The target is the putative cysteine protease YraA.

Target sequence: MTAAASLQGVKVAILVADLFEQAELAEPRKALEAAGAQTVVVSPKAGEVQGLNHVQPGDTFKVDLSLADANAADFDALLLPGGVVNADALRTDPKAQEFARQIDRNGKPIAVICHGGWLLVSAGLASGHTLTSWPSLQDDIKNAGGTWVDREVVEDGNWISSRKPDDIPAFNRVLVERLARVH

Starting nanobody, numbered sequentially along the chain: QVQLVETGGGLVQPGGSLRLSCTASGFTFNGILMNWVRQAPGKGLEWLSLIYNPDLFTSYADSVKGRFTISRDNAKNTLYLQMNSLQPDDTAVYFCARAAPGSLSFNPDSYDHWGQGTQVTVSS

The two are predicted to dock like this:
């Protein structure tokens, strides 16, 4: 989808803890908002979350909504940025797992990149899906009943997945196009 | 009770090396972000390095990158800092520290648990 404002009325949850890969939040948010969507930064913590540029500190980002207060029914999509510390924290959080399960049960798009897929594995959602990720997650995905492929972007059912920041342009195009279709 | 105890400081000549240890108790060490911070005489706190458990993630301040190496041994509840190529401006009290829930990992002013520190003096 190339028209501006095609995502008016679409509300996307961006779920992160500290030490996420900053580009994997900031660039998809920019693309979604340019198309007219509202994004909401959801986190287990309050205040701000710390982004990373690879292994160095990036910017801090305001938390718009605590995960404890988040209702999955309020959102049209879920974005899961990577960053190994962020992803590991989220995948061990029962509320993060349940939020992802509810978004998925509602049939809403889940856009996931890099290590972000760890949450989907830990939530028990990967079985029967074809997806990509940061390469180190291959065995986790396969052992959870998923099929891992090495591609820039994979769309499978309601899931859109990519591997790393270099894939973000393709990730953004597929995500915006998918949300424009279902809205 | 959370305790962090640093050891291994001392006097060393410029260009020398030291290895600091930090023994942790009173919390589950595995899975916690741990930090090294220093305070030079008359100066503020300077964050140096952090490590995530398991050793999936490390980060270093530019002032020590390439000279210092952070590591941990989860079986011994011990955090390490290997310091090489020490210079006089590395003279400081060195602390290990843990971030409070809700605090920024790179901002030592927000850490909730600190060791007592160990003195490192680099002098001819």
């Amino acid at each position: 989808m190339t028209a501006a404002a095609s995502l008016q009325g679409v509300k996307v949850a961006i779920l992160v803890a500290d030490l996420f890969e900053q580009a994997e939040l900031a660039e998809p948010r920019k693309a979604l908002e340019a198309a007219g969507a509202q994004t909401v930064v959801v986190s287990p913590k309050a205040g701000e979350v710390q982004g990373l540029n690879h292994v160095q500190p990036g910017d801090t980002f305001k938390v718009d909504l605590s995960l404890a207060d988040a209702n999955a029914a309020d959102f049209d999509a879920l974005l899961l940025p990577g960053g190994v510390v962020n992803a590991d924290a989220l995948r061990t959080d029962p509320k993060a797992q349940e939020f992802a399960r509810q978004i998925d049960r509602n049939g809403k798009p889940i856009a996931v990149i890099c290590h972000g897929g760890w949450l989907l594995v830990s939530a028990g959602l990967a079985s029967g899906h074809t997806l990509t990720s940061w390469p180190s997650l291959q065995d986790d995905i396969k052992n959870a009943g998923g099929t891992w492929v090495d591609r820039e972007v994979v769309e499978d059912g309601n899931w859109i997945s990519s591997r790393k920041p270099d894939d973000i342009p393709a990730f953004n195009r597929v995500l915006v196009e998918r949300l424009a279709r279902v809205h | 009770q959370v305790q962090l105890v640093e050891t291994g400081g001392g006097l060393v000549q410029p260009g020398g090396s030291l290895r600091l240890s930090c023994t942790a108790s009173g919390f589950t060490f595995n899975g916690i972000l741990m930090n090294w911070v220093r305070q030079a005489p008359g100066k503020g706190l300077e964050w140096l390095s952090l490590i995530y458990n398991p050793d999936l993630f490390t980060s270093y301040a530019d002032s020590v990158k390439g000279r210092f190496t952070i590591s941990r041994d989860n079986a011994k509840n011990t955090l390490y800092l290997q310091m090489n190529s020490l210079q006089p401006d590395d003279t400081a009290v060195y602390f290990c520290a843990r971030a409070a829930p809700g605090s920024l990992s790179f901002n030592p002013d927000s850490y909730d648990h600190w060791g007592q520190g160990t003195q490192v003096t680099v002098s001819s």

All structures and binding effects here are computed predictions, not measurements.

We begin with p.Phe57Leu + p.Leu104Ile in the binder. Phe57, in CDR2, rests against target Leu52, Val55, Val84 and Val85, while Leu104, in CDR3, meets target Thr60. Predicted affinity for this variant goes down. Leu57 no longer reaches target Val84 or Val85, Ile104 shifts to target Gln50, and the binder's Gly102 backbone gains a hydrogen bond to target Lys45. Leucine may be too small to span the hydrophobic patch, though either change could be responsible.

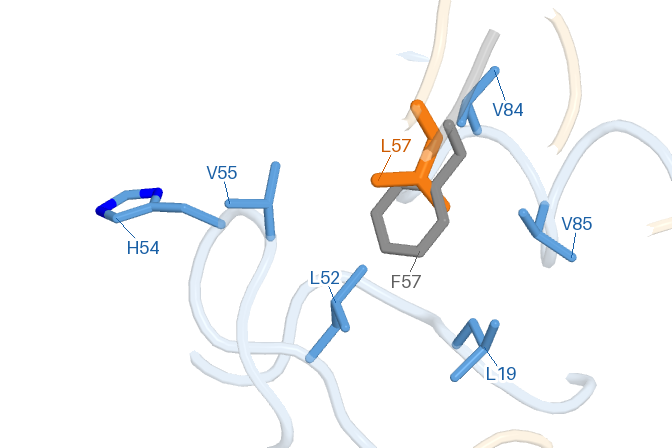
The p.Phe57Leu change near target Leu52, Val55, Val84 and Val85, with the old side chain gray, the new one orange and target residues blue. Throughout, dashed lines are the polar contacts of just the one model drawn; some don't hold up in repeat predictions, and the text doesn't count them.

The starting design remains the current lead, and round 2 applies p.Ser59Gly. This CDR2 serine hydrogen-bonds to the backbone of target Val55. Relative to the current lead, the change makes the modelled interaction much weaker. The variant cannot be placed reliably on the target, so its contacts are unknown. Losing the hydroxyl and loosening the backbone could both contribute.

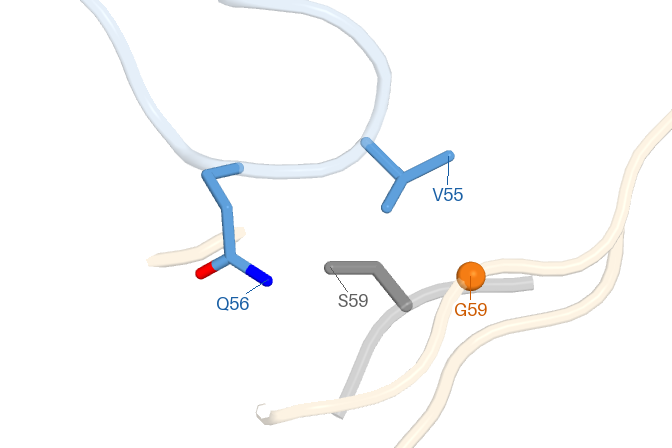
The p.Ser59Gly change beside target Val55 and Gln56.

Round 3 makes p.Leu56Asp, replacing a CDR2 leucine that leans on target Val84. We examine binding, and the computed result is a loss relative to the current lead. Asp56 finds no lasting partner on the target, plausibly because a carboxylate is a poor match for a nonpolar valine.

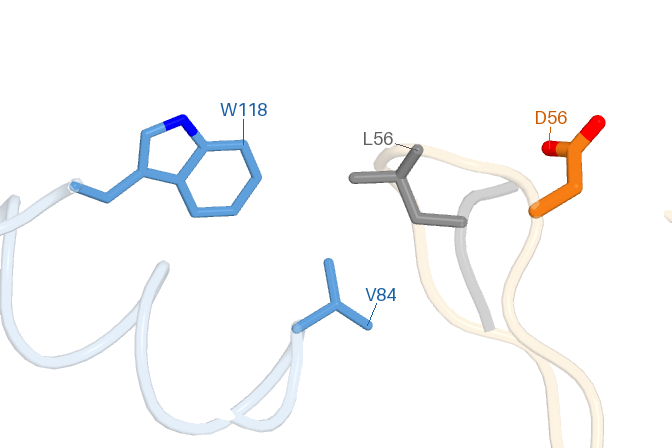
The p.Leu56Asp change with target Val84 and Trp118.

Round 4 combines p.Tyr52Arg + p.Leu104Thr. Tyr52, in CDR2, lies against target Val85 and Asp88 and hydrogen-bonds to the latter; Leu104 touches target Thr60. Introduce the pair and you get a steep decline in predicted binding. No dependable bound arrangement emerges. Arginine might seem a natural partner for aspartate, but it gives up the aromatic ring, and threonine offers less nonpolar surface than leucine. We cannot separate these possible costs.

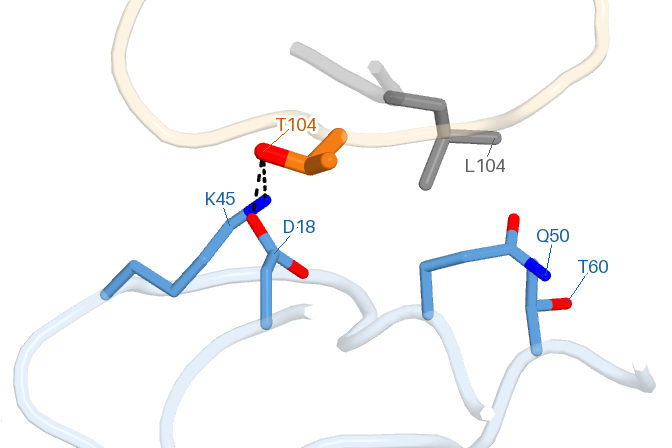
The p.Leu104Thr change near target Lys45, Gln50 and Thr60.

Round 5 tries p.Ser103Gly in CDR3, where the serine only grazes target Asp18 and Lys45. With the current lead as the baseline, the change raises predicted affinity. The Gly103 backbone now hydrogen-bonds to target Lys45. Glycine permits backbone angles that other residues disfavor, which may let the loop turn toward the lysine. This variant becomes the current lead.

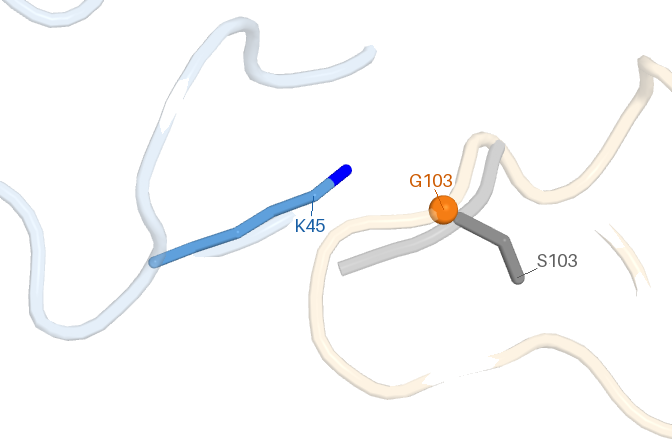
The p.Ser103Gly change beside target Lys45.

Round 6 is p.Ser59Arg, at the serine bonded to the backbone of target Val55. After this change, the binder is expected to bind far more loosely. Arg59 keeps that hydrogen bond and also presses against the valine, but binder Phe57 loses its packing with target Val55 and Val84. The bond alone seems insufficient: a long side chain here may dislodge the neighboring ring.

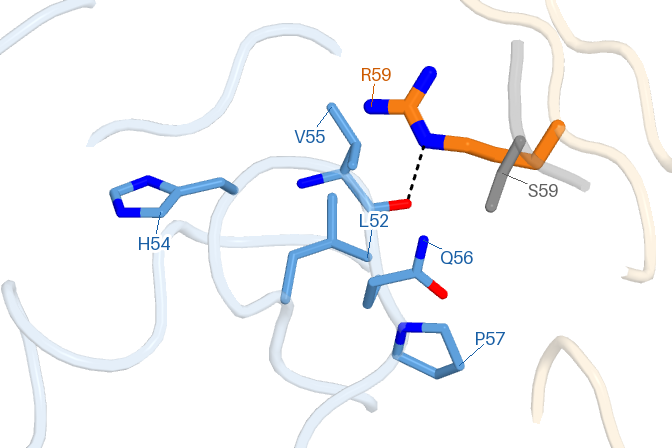
The p.Ser59Arg change among target Leu52, Val55, Gln56 and Pro57.

Round 7 brings p.Ser105Trp to a CDR3 serine that just brushes target Leu19. Predicted affinity for the variant drops sharply. Trp105 does settle against target Leu19 and Gln50, so the contacts do not explain the loss. Perhaps accommodating the bulky indole strains the loop.

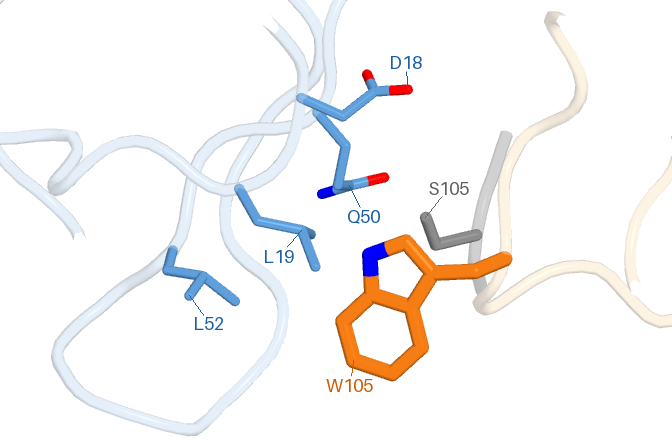
The p.Ser105Trp change with target Asp18, Leu19, Gln50 and Leu52.

Round 8 pairs p.Ser59Arg + p.Gly102Phe. Ser59 bonds to the target's Val55 backbone, while Gly102, in CDR3, skims target Lys45 and Ala46. Relative to the current lead, the pair makes the predicted interaction much weaker. There is no trustworthy complex to inspect. Since Arg59 is already very costly alone, we learn little about Phe102.

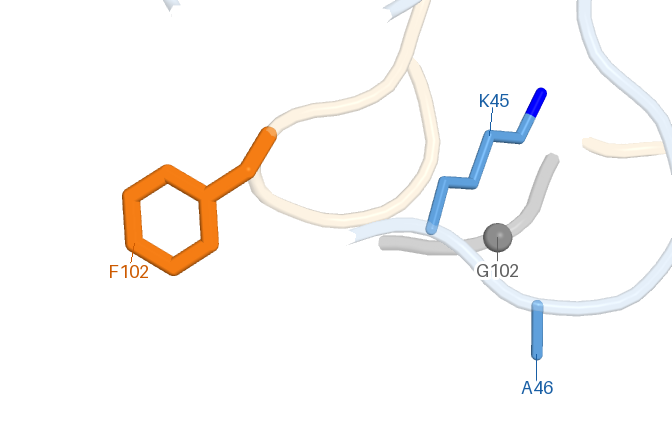
The p.Gly102Phe change near target Lys45 and Ala46, with the variant overlaid on the earlier design's pose.

Round 9 makes p.Gly102Asn, at the same glycine on the fringe of target Lys45 and Ala46. Here the computed result for binding is a gain over the current lead. Asn102 sits against target Ala46 and hydrogen-bonds to its backbone. A short amide suits an exposed peptide group, and probably turns a glancing contact into a defined one. Asn102 is carried forward with Gly103.

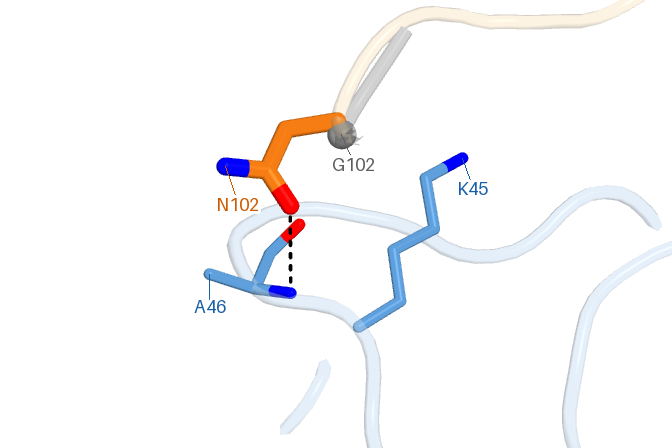
The p.Gly102Asn change beside target Lys45 and Ala46.

Round 10 tests p.Asp109Glu, at a CDR3 position with no persistent target contact. Introduce it and you get essentially no shift in predicted binding. Glu109 does not engage the target either, and keeping the same charge away from the interface presumably alters little. The current lead retains Asp109.

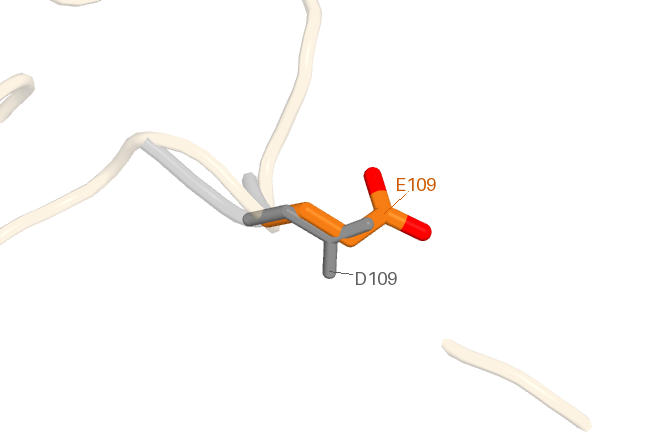
The p.Asp109Glu change, with no target residue near enough to draw.

Round 11 applies p.Leu104Gln + p.Phe106Ile in CDR3. In the current lead, Leu104 contacts target Glu48 and Thr60, and Phe106 covers target Leu19, Gln50, Leu52 and Pro57. Against that baseline, the pair lowers predicted affinity. Gln104 trades its packing for a hydrogen bond to target Glu48, and Ile106 falls short of target Leu52.

The effects spread. Binder Trp47 and Lys65 pick up target Pro57 and Gln56 respectively, and the binder's Pro101 backbone bonds to target Lys45. Meanwhile binder Leu33 and Phe57 lose target Leu19, and binder Asn102 loses its bond to target Ala46. The new contacts apparently fail to compensate, though neither change can be blamed alone.

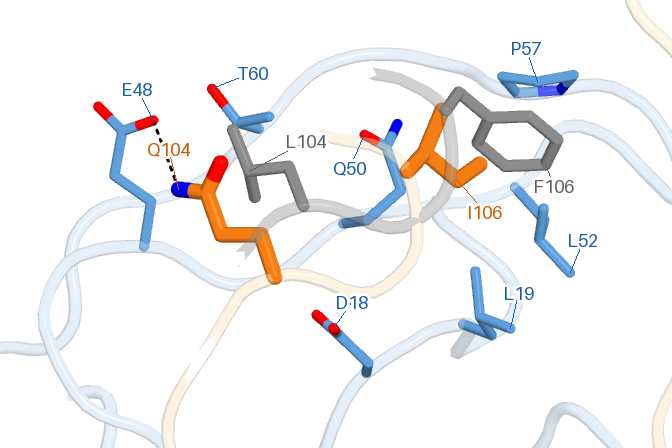
The p.Leu104Gln + p.Phe106Ile changes with target Leu19, Glu48, Gln50, Leu52, Pro57 and Thr60.

Round 12 is p.Pro101His + p.Leu104His, also in CDR3. Pro101 scarcely reaches target Lys45, and Leu104 lies on target Glu48 and Thr60. After these changes, the binder is expected to bind much more loosely. His101 only brushes target Pro44 and Lys45, His104 keeps target Thr60 but not Glu48, and binder Asn102 stops packing against target Ala46. Losing either proline's rigidity or leucine's fit could unsettle the loop.

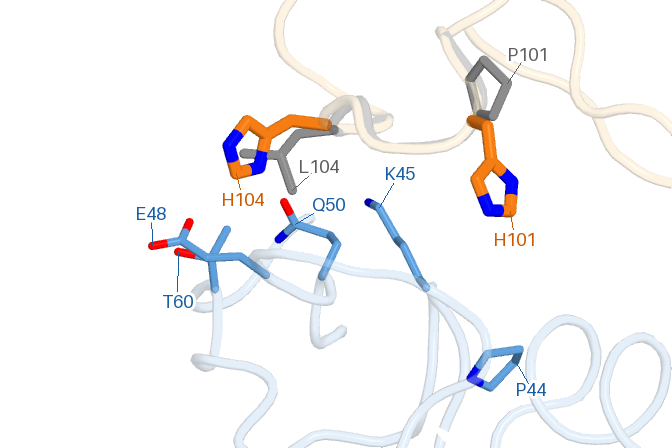
The p.Pro101His + p.Leu104His changes near target Pro44, Lys45, Glu48 and Thr60.

Round 13 makes p.Leu33Val + p.Phe57Leu. Leu33, in CDR1, rests on target Leu19, and in the current lead Phe57 spans target Leu19, Leu52, Val55, Val84 and Val85. Predicted affinity for the variant goes down. Val33 merely grazes target Leu19 and Val85, while Leu57 holds only target Leu52 and Val55. Binder Ser105 gains packing with target Leu19 as binder Phe106 loses it, and binder Asn102 no longer rests on target Ala46. As in round 1, smaller side chains may leave the hydrophobic surface underfilled, but Leu57 again comes with a second change.

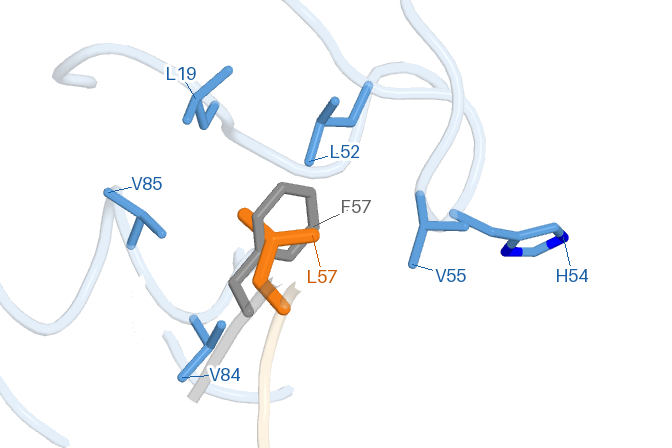
The p.Phe57Leu change among target Leu19, Leu52, Val55, Val84 and Val85.

Round 14 combines p.Asp55Gly + p.Ser105Pro. The binder's Asp55, in CDR2, has no stable target contact, and Ser105 lightly touches target Asp18 and Leu19. Relative to the current lead, the pair makes the modelled interaction stronger. Gly55 still has no regular partner, whereas Pro105 nestles against target Asp18, Leu19 and Gln50. Proline may supply packing without tryptophan's bulk while stiffening the loop, although Gly55 could also help indirectly. Both changes enter the current lead.

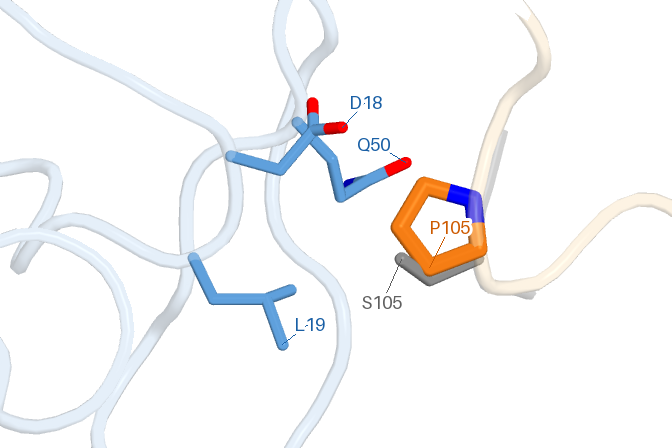
The p.Ser105Pro change beside target Asp18, Leu19 and Gln50.

Round 15 tries p.Leu33Glu + p.Phe57Met. Both old residues contact target Leu19, and Phe57 also covers target Leu52, Val55, Val84 and Val85. The computed result for binding is a large loss relative to the current lead. Glu33 hardly meets target Leu19, and Met57 keeps target Leu52, Val55 and Val85 but loses Leu19 and Val84. A charge beside a nonpolar patch and a flexible chain in place of a ring are both plausible causes.

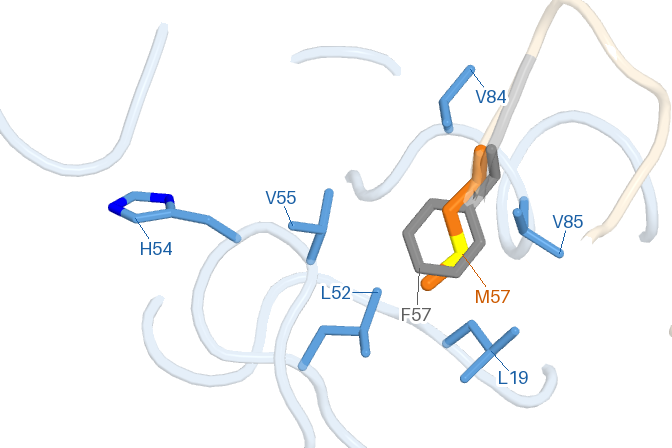
The p.Phe57Met change with target Leu19, Leu52, Val55, Val84 and Val85.

The best design overall comes from round 14. It carries p.Asp55Gly + p.Gly102Asn + p.Ser103Gly + p.Ser105Pro and is predicted to bind far better than the start, with a confidently modelled interface.

Final sequence: QVQLVETGGGLVQPGGSLRLSCTASGFTFNGILMNWVRQAPGKGLEWLSLIYNPGLFTSYADSVKGRFTISRDNAKNTLYLQMNSLQPDDTAVYFCARAAPNGLPFNPDSYDHWGQGTQVTVSS

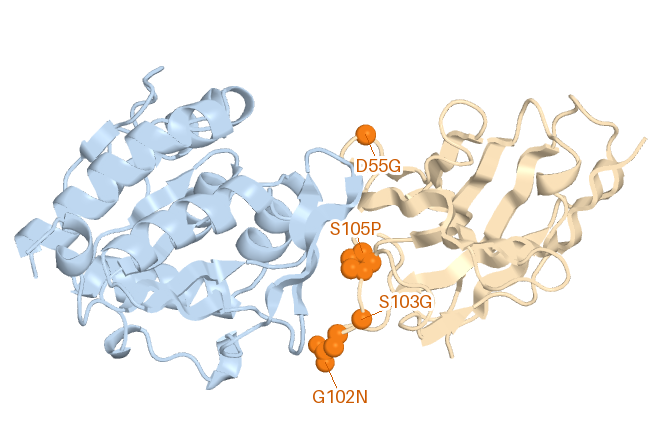
The whole final complex, with the target pale blue, the binder pale orange and side chains that differ from the start as orange spheres.

What does YraA want from a binder? The predictions favor broad nonpolar coverage around target Leu19, Leu52, Val55, Val84 and Val85, supplied by binder Leu33 and the rings of Phe57 and Phe106. They also favor keeping binder Tyr52 against target Val85 and Asp88, binder Leu104 against target Glu48 and Thr60, and a small polar serine at binder position 59 for the target's Val55 backbone.

In CDR3, they favor compact residues that fit closely: Asn102 for the backbone of target Ala46, Gly103 for a backbone bond to target Lys45, and Pro105, tested only alongside binder Gly55, against target Asp18, Leu19 and Gln50. They argue against glycine or arginine at binder position 59, aspartate at 56 and tryptophan at 105. Replacing the interface aromatics, Leu33 or Leu104 is also disfavored, though that evidence comes only from paired changes.